Student: The target is CutA1, a divalent ion tolerance protein from Thermodesulfobacteriota.

Target sequence: MDVIIFYVTCGSEAEAQKIAKALLEERLIACANLYPAIKSLYWWEGKIQEDHEVVLIMKTRKDLAPKVTTRVKELHSYECPCILTFSVKEGYEPFIDWIKKETGG

Starting minibinder sequence: GELERRVERIIAELAELAAQELFRREQGGETITRRDMVREVDRLAALNPGLQEIFRNDIALAAQIGARTTRRAHVRLRELIAAQ

A model of the two together, with the target as the first chain:
Amino acid sequence: MDVIIFYVTCGSEAEAQKIAKALLEERLIACANLYPAIKSLYWWEGKIQEDHEVVLIMKTRKDLAPKVTTRVKELHSYECPCILTFSVKEGYEPFIDWIKKETGG
Amino acid sequence: GELERRVERIIAELAELAAQELFRREQGGETITRRDMVREVDRLAALNPGLQEIFRNDIALAAQIGARTTRRAHVRLRELIAAQ
């Protein structure tokens, strides 16, 4: 499958929006979805921290994944941001074609 | 060049302001999270009209300035805490 989904967490909606818009303008992603408030629980410096974060979901061509990863890292405020990918097993073909078209594929 | 040195200076100044405010809150008994750092940097950037003009015209630069400022503020905050 030629498309991939990114899962990224951000510290604010403003951060997530800036990253999404920058990547859209650079044609590195076709679209983004934001979940504006999640509760995060995670290990930090030997303690479980509780925080509120934003989830940024992005859809793009699989072959762009290294460039997207690098660019998100450059624009992200965290020292080690959550940047994960999910393979797309199958999908609605016209939507997949649209992703490829909008990202120069 | 001149623009890059100006951007570096802005990042350093905002990061110091953010770190000092976050340190003051930590000294007052508050637990400071990474989200608190992002929000304080967002607040300071919103108070700077020159930065807001830059942000409207170049979203990637806006994201980069925000990210670098927050990371630098975090490092500086740890230095302030360690020095007490």
């Amino acid at each position: 499958m030629d498309v991939i989904i990114f899962y990224v967490t951000c510290g604010s909606e403003a951060e997530a929006q800036k990253i999404a818009k920058a990547l859209l303008e650079e044609r590195l992603i076709a679209c983004a979805n934001l979940y504006p408030a999640i509760k995060s629980l995670y290990w930090w410096e030997g303690k479980i921290q509780e925080d509120h974060e934003v989830v940024l979901i992005m859809k793009t061509r699989k072959d762009l994944a290294p460039k997207v990863t690098t660019r998100v890292k450059e624009l992200h405020s965290y020292e080690c941001p959550c940047i994960l990918t999910f393979s797309v097993k199958e999908g609605y073909e016209p939507f997949i074609d649209w992703i490829k078209k909008e990202t120069g594929g | 060049g001149e623009l890059e040195r100006r951007v570096e200076r802005i990042i350093a100044e905002l990061a110091e302001l953010a770190a000092q405010e976050l340190f003051r809150r930590e000294q007052g008994g508050e637990t400071i999270t990474r989200r608190d750092m992002v929000r304080e940097v967002d607040r300071l950037a919103a108070l700077n009209p020159g930065l807001q003009e830059i942000f409207r015209n170049d979203i990637a630069l806006a994201a980069q300035i925000g990210a670098r400022t927050t990371r630098r503020a975090h490092v500086r905050l740890r230095e302030l805490i360690a020095a007490q």

Tutor: All structures and effects on binding here are a model's predictions, with no assay behind them.

Student: What does R71->E do in helix 4 of the binder?

Tutor: R71 hydrogen-bonds to the backbone of target H76 and rests against S77, close to the like charge of K73. The replacement is predicted to weaken binding, so the start remains the running best. The variant has no reliable placement on the target. Glutamate might suit a nearby lysine, but it cannot donate that hydrogen bond, which may matter more.

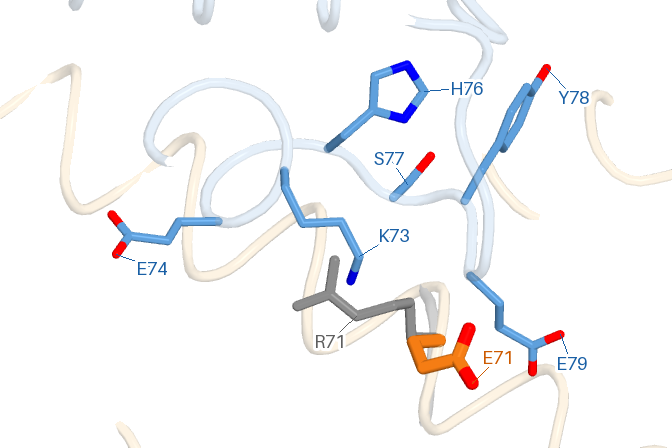
R71->E is laid onto the earlier design's pose, with the old side chain gray, the new one orange and target residues, including K73, H76 and S77, blue. Throughout, dashed lines are the polar contacts of just the one model drawn; a bond that most other predictions lack is treated as absent in the text.

Student: And A63->N, in the same helix?

Tutor: A63 nestles against target K18 and L75. This variant scores below the start, and its binding position is uncertain. Asparagine is probably too large or too polar for a spot that suits a methyl group.

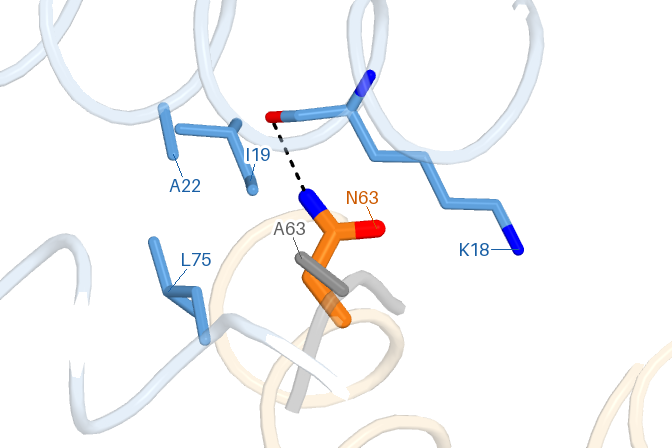
A63->N is shown with target K18, I19, A22 and L75.

Student: How about D42->T in helix 2?

Tutor: D42 forms a hydrogen bond with target S12. Threonine is expected to hurt. No dependable complex emerges, but a neutral, branched side chain may be a poorer partner for the serine hydroxyl than a carboxylate is.

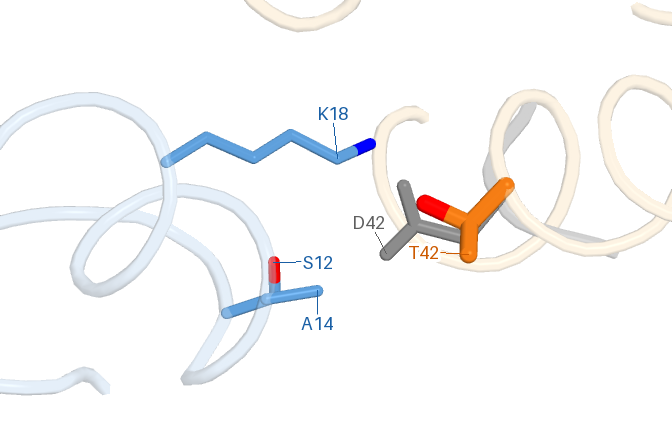
D42->T is overlaid on the earlier design's pose beside target S12, A14 and K18.

Student: What happens with I59->R in helix 4?

Tutor: I59 lies against a target helix at K18, K21 and A22. The replacement is computed to be unfavorable, so isoleucine stays. The new contacts are unresolved, though a positive charge beside those lysines plausibly repels them, whereas isoleucine can lean on their hydrocarbon stems.

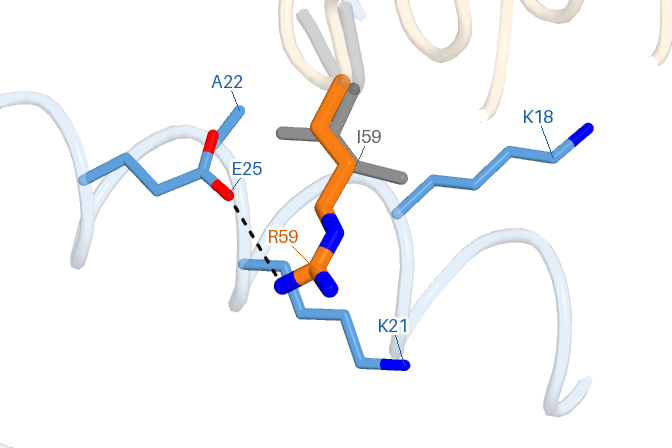
I59->R appears with target K18, K21, A22 and E25.

Student: What about V38->T in helix 2?

Tutor: V38 touches target G11. This variant is predicted to strengthen binding and becomes the running best. T38 still touches G11, adds target E15 and S77, and hydrogen-bonds to S77. Threonine has nearly valine's shape, so its hydroxyl is the likely source of the gain. Elsewhere, binder A67 loses contact with target S77, and binder R78 loses its salt bridge to target E45.

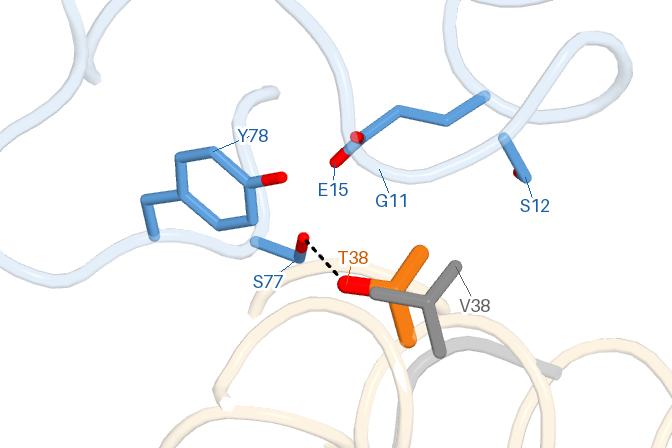
V38->T is shown among target G11, S12, E15, S77 and Y78.

Student: With T38 carried forward, how does R34->G fare?

Tutor: In the running best, this helix 2 arginine lies against target W44 and Y78 and forms a salt bridge with E53. Glycine is predicted to be damaging. It makes no lasting contact with the target, and neighboring binder R35 trades its hydrogen bond to the target H52 backbone for one to Y78. Losing the long side chain against the aromatic rings probably contributes, and glycine may also loosen the helix.

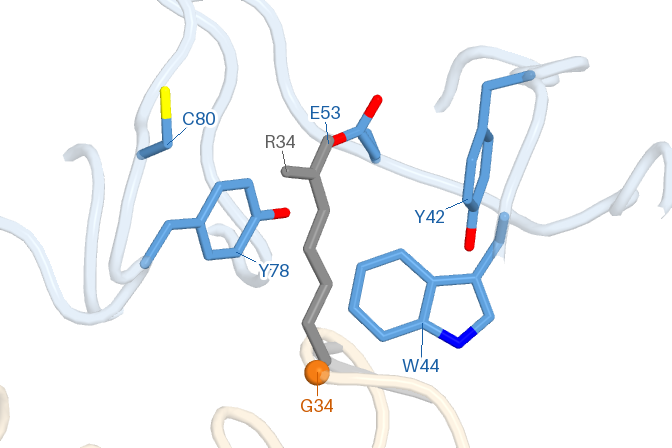
R34->G is drawn with target W44, E53 and Y78.

Student: What does A60->M do in helix 4?

Tutor: A60 only grazes the target's A22, E26, R71 and L75. The variant scores below the running best and cannot be placed with confidence. Such light contact need not mean there is room for a long side chain.

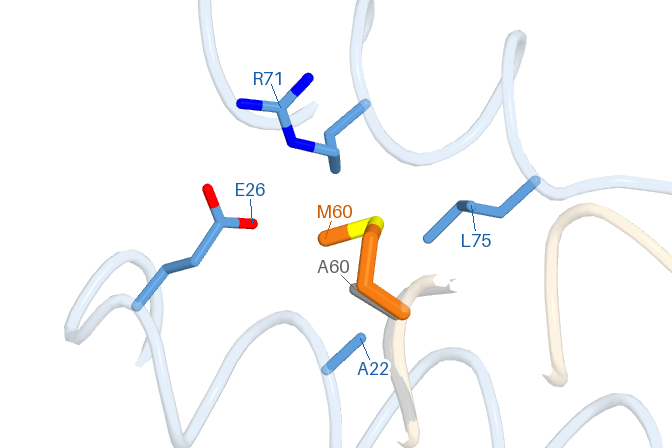
A60->M appears beside the target's A22, E26, R71 and L75.

Student: And A60->I?

Tutor: This starts from the same lightly touching alanine, and it too is expected to hurt. Its pose is also uncertain. Since both a flexible and a branched hydrophobic residue fall short, the position seems to favor a small one, and A60 stays.

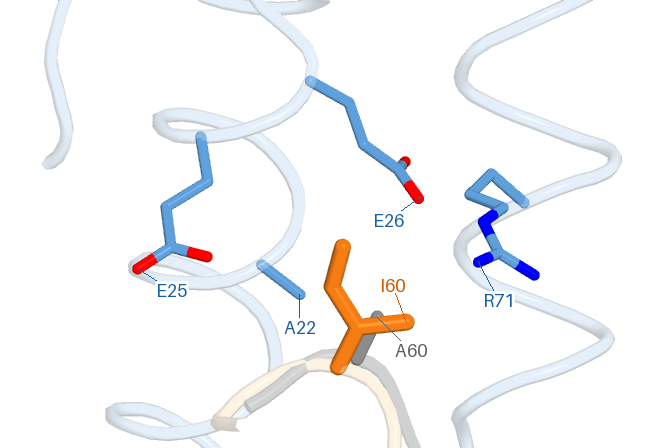
A60->I is shown near the target's A22, E25, E26 and R71.

Student: Further along helix 4, what about R78->Y?

Tutor: In the running best, R78 just brushes target E79. Tyrosine is predicted to be severely damaging, with no trustworthy pose. That faint contact does not explain so large a drop, although a positive charge near target E45 and E79 may be useful.

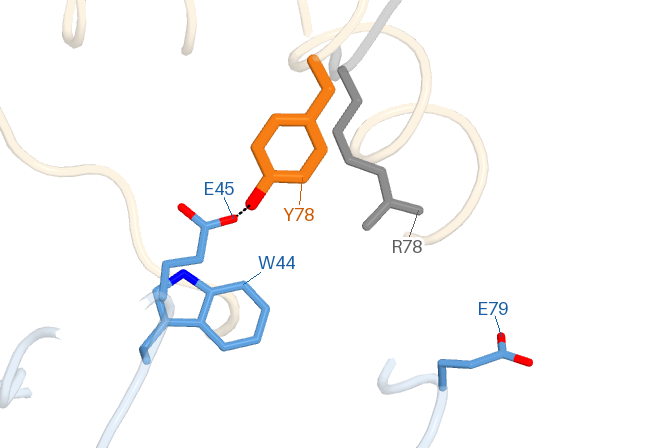
R78->Y is drawn with target W44, E45 and E79.

Student: How does A67->T turn out?

Tutor: A67, also in helix 4, sits against target L75 and H76. The variant scores far below the running best, and its contacts cannot be assigned. Threonine's branch may crowd a close approach between the proteins, and it is also less suited to a helix than alanine.

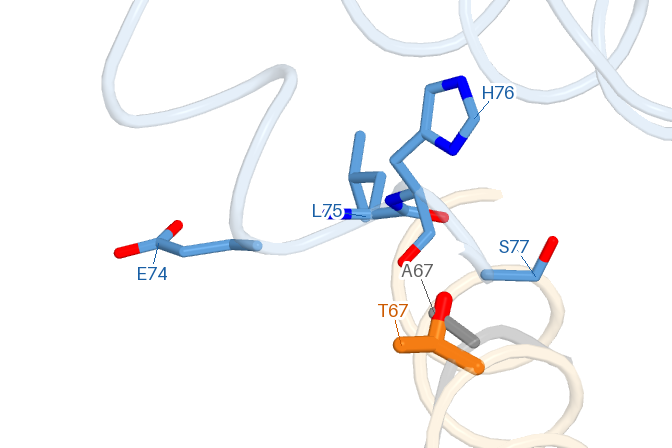
A67->T appears with target E74, L75, H76 and S77.

Student: What about R71->G on the binder?

Tutor: R71 now hydrogen-bonds to the target backbone at K73 and H76. Removing its side chain is computed to be highly unfavorable, and no reliable complex is modelled. Any relief from charge repulsion is apparently outweighed by losing those bonds or by making helix 4 more flexible.

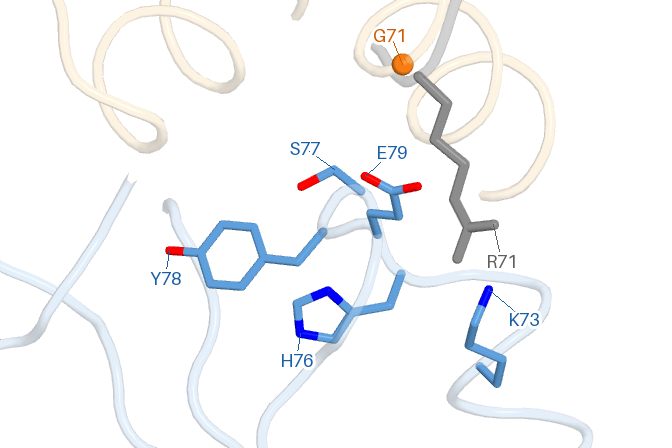
R71->G is shown beside target K73, H76 and S77.

Student: And I59->P?

Tutor: Here I59 contacts target K18, K21, A22 and E25. Proline is predicted to weaken binding. It keeps K21, A22 and E25 but loses K18, which binder A62 now touches. Taken with the arginine variant, this suggests a need for a nonpolar side chain with isoleucine's reach.

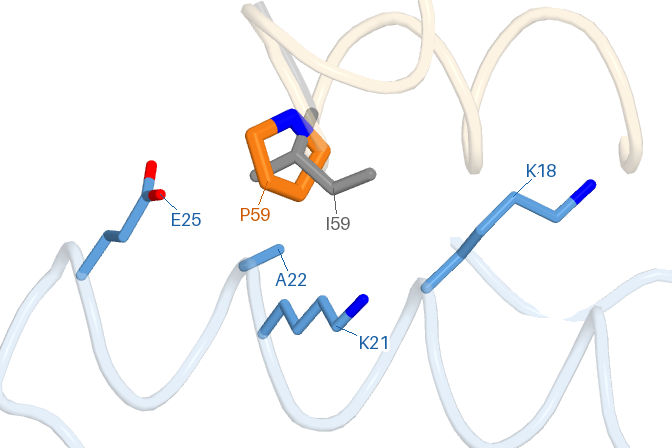
I59->P is drawn against target K18, K21, A22 and E25.

Student: What does the binder's R71->Y do?

Tutor: It replaces the arginine that bonds to the backbone of target K73 and H76. The variant is expected to hurt a great deal, and its position on the target is unresolved. Glutamate, glycine and tyrosine all fall short here, probably because none offers arginine's long, flexible arm tipped with hydrogen-bond donors.

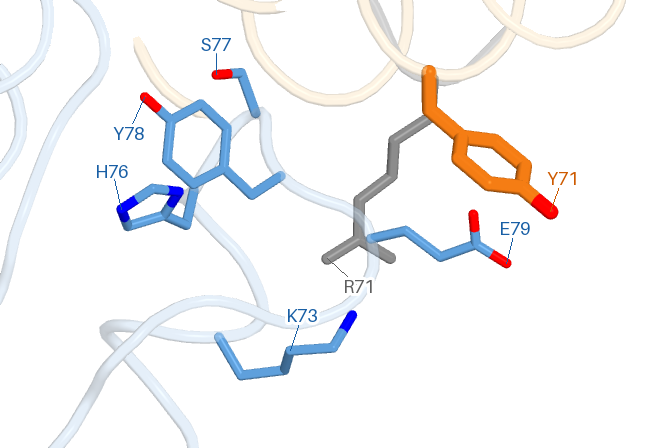
R71->Y appears near target K73, H76 and S77.

Student: Back in helix 2, how does R35->S fare?

Tutor: R35 touches target G11, D51 and H52, with a salt bridge to D51 and a hydrogen bond to the H52 backbone. Serine is predicted to be strongly advantageous and joins T38 in the running best. S35 keeps the G11 contact and the H52 bond, and it hydrogen-bonds to D51 through both its side chain and its backbone. A small polar residue likely lets the helix settle against this target strand, more than repaying the lost salt bridge.

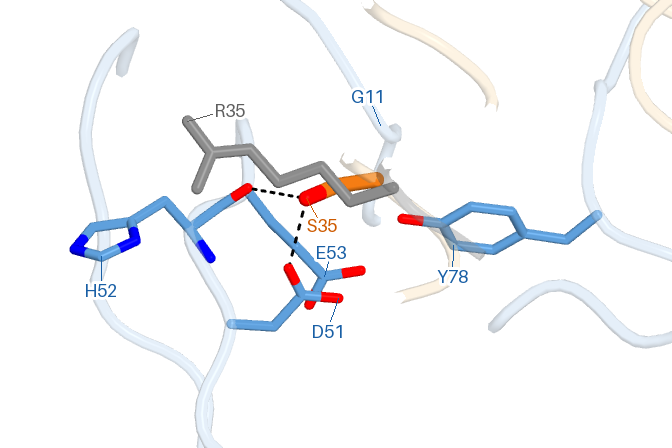
R35->S is shown with target G11, D51 and H52.

Student: What happens with L51->Y in the binder's helix 3?

Tutor: L51 has no consistent contact with the target. The variant scores above the running best and takes its place, carrying S35 and T38 along. Y51 hydrogen-bonds to target K18. Tyrosine presumably spans a gap that leucine cannot, and its hydroxyl offers the lysine a polar partner.

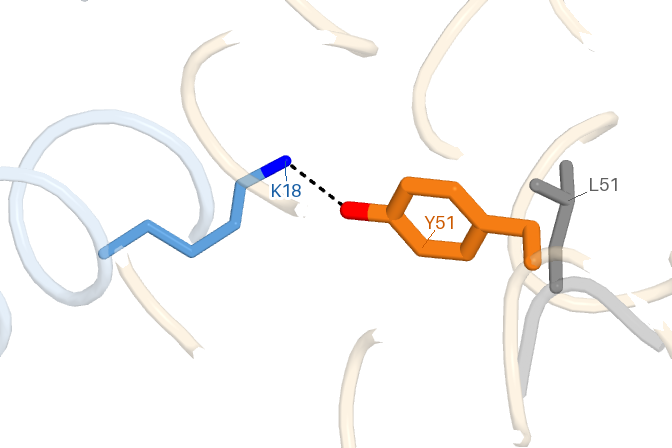
L51->Y is drawn with target K18.

Student: On that background, what about R34->W?

Tutor: R34 now rests on target W44 and Y78 and hydrogen-bonds to the C80 backbone. Tryptophan is predicted to weaken binding sharply. It touches target W44, S77, Y78 and E79, but the C80 bond is gone, and binder S35 loses its backbone bond to target D51. Like glycine, it cannot supply arginine's charged tip, and its bulk may displace the neighboring residue. Touching more of the target does not guarantee a better fit.

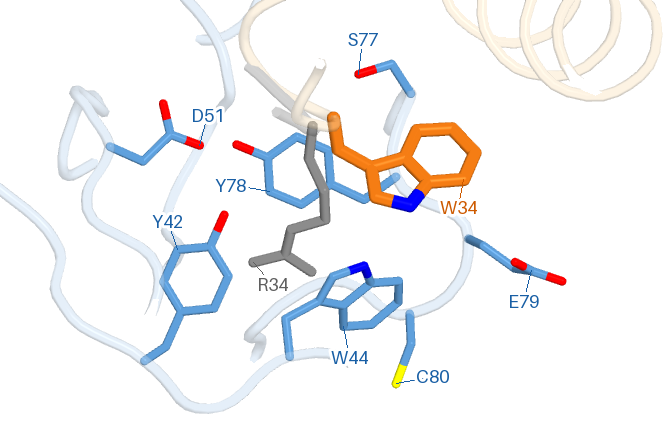
R34->W appears among target W44, D51, S77, Y78, E79 and C80.

Student: How about H74->R in helix 4?

Tutor: H74 makes only glancing contact with target W44. The replacement is predicted to be tolerated, scoring about level with the running best, which keeps histidine. R74 meets target E79 in a salt bridge, while binder R34 loses contact with W44. The gain and the loss may cancel.

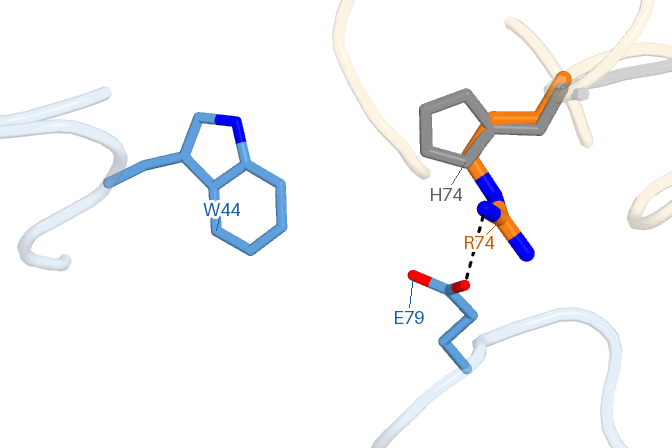
H74->R is shown with target W44 and E79.

Student: And S35->K?

Tutor: S35 touches target G11 and hydrogen-bonds to D51 and the H52 backbone. Lysine is computed to be unfavorable, so serine stays. K35 contacts G11 and forms a salt bridge with D51, but serine's hydrogen bonds disappear. Both arginine and lysine rank below serine, suggesting that close hydrogen bonding matters more here than pairing charges.

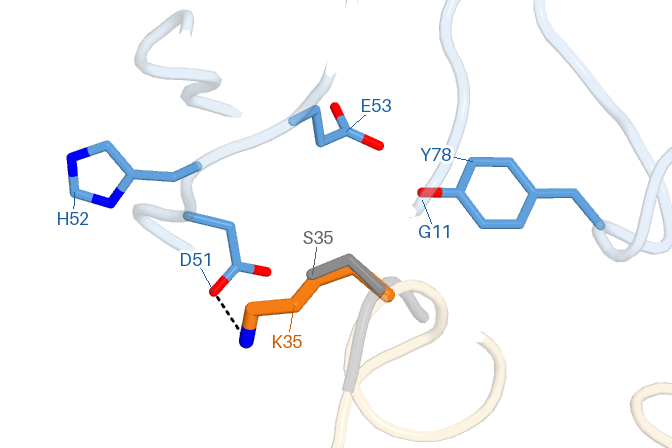
S35->K is drawn beside target G11, D51 and H52.

Student: Which design is best overall?

Tutor: The variant with R35->S + V38->T + L51->Y, which scores far above the start and has a confidently predicted interface.

Final sequence: GELERRVERIIAELAELAAQELFRREQGGETITRSDMTREVDRLAALNPGYQEIFRNDIALAAQIGARTTRRAHVRLRELIAAQ

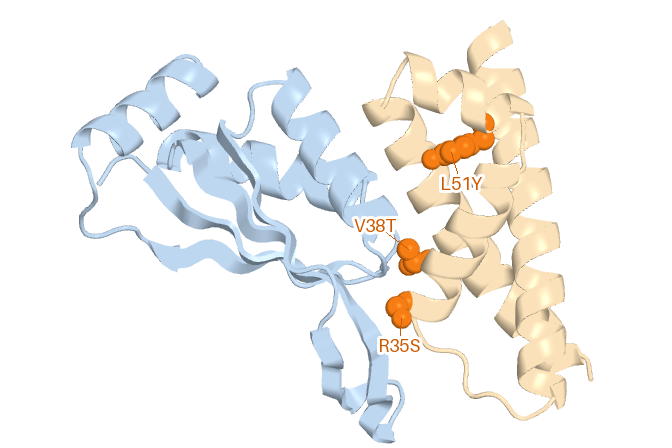
The whole final complex is shown with the target pale blue, the binder pale orange and the side chains that differ from the start as orange spheres.

Student: So what does this target want from a binder?

Tutor: In helix 2, the predictions favor small hydroxyl-bearing residues: serine at 35 for target D51 and the H52 backbone, and threonine at 38 for target S77. They also favor arginine at 34, against target W44 and Y78 and bonded to the C80 backbone, and aspartate at 42 for target S12. In helix 3, tyrosine at 51 reaches target K18.

Along helix 4, they favor isoleucine at 59 against the target helix, alanines at 60, 63 and 67, and arginine at 71 for the backbone of target K73 and H76. Arginine is also preferred at 78, where it pairs with target E45 in the final model. Binder T33, R39, F55 and T70 make contacts too, but no variant tests them.

The predictions argue against enlarging those alanines, replacing binder R34, R71 or R78, putting a long positive side chain at 35, or putting arginine or proline at 59. They favor a new contact when the hydrogen bonds around it stay intact.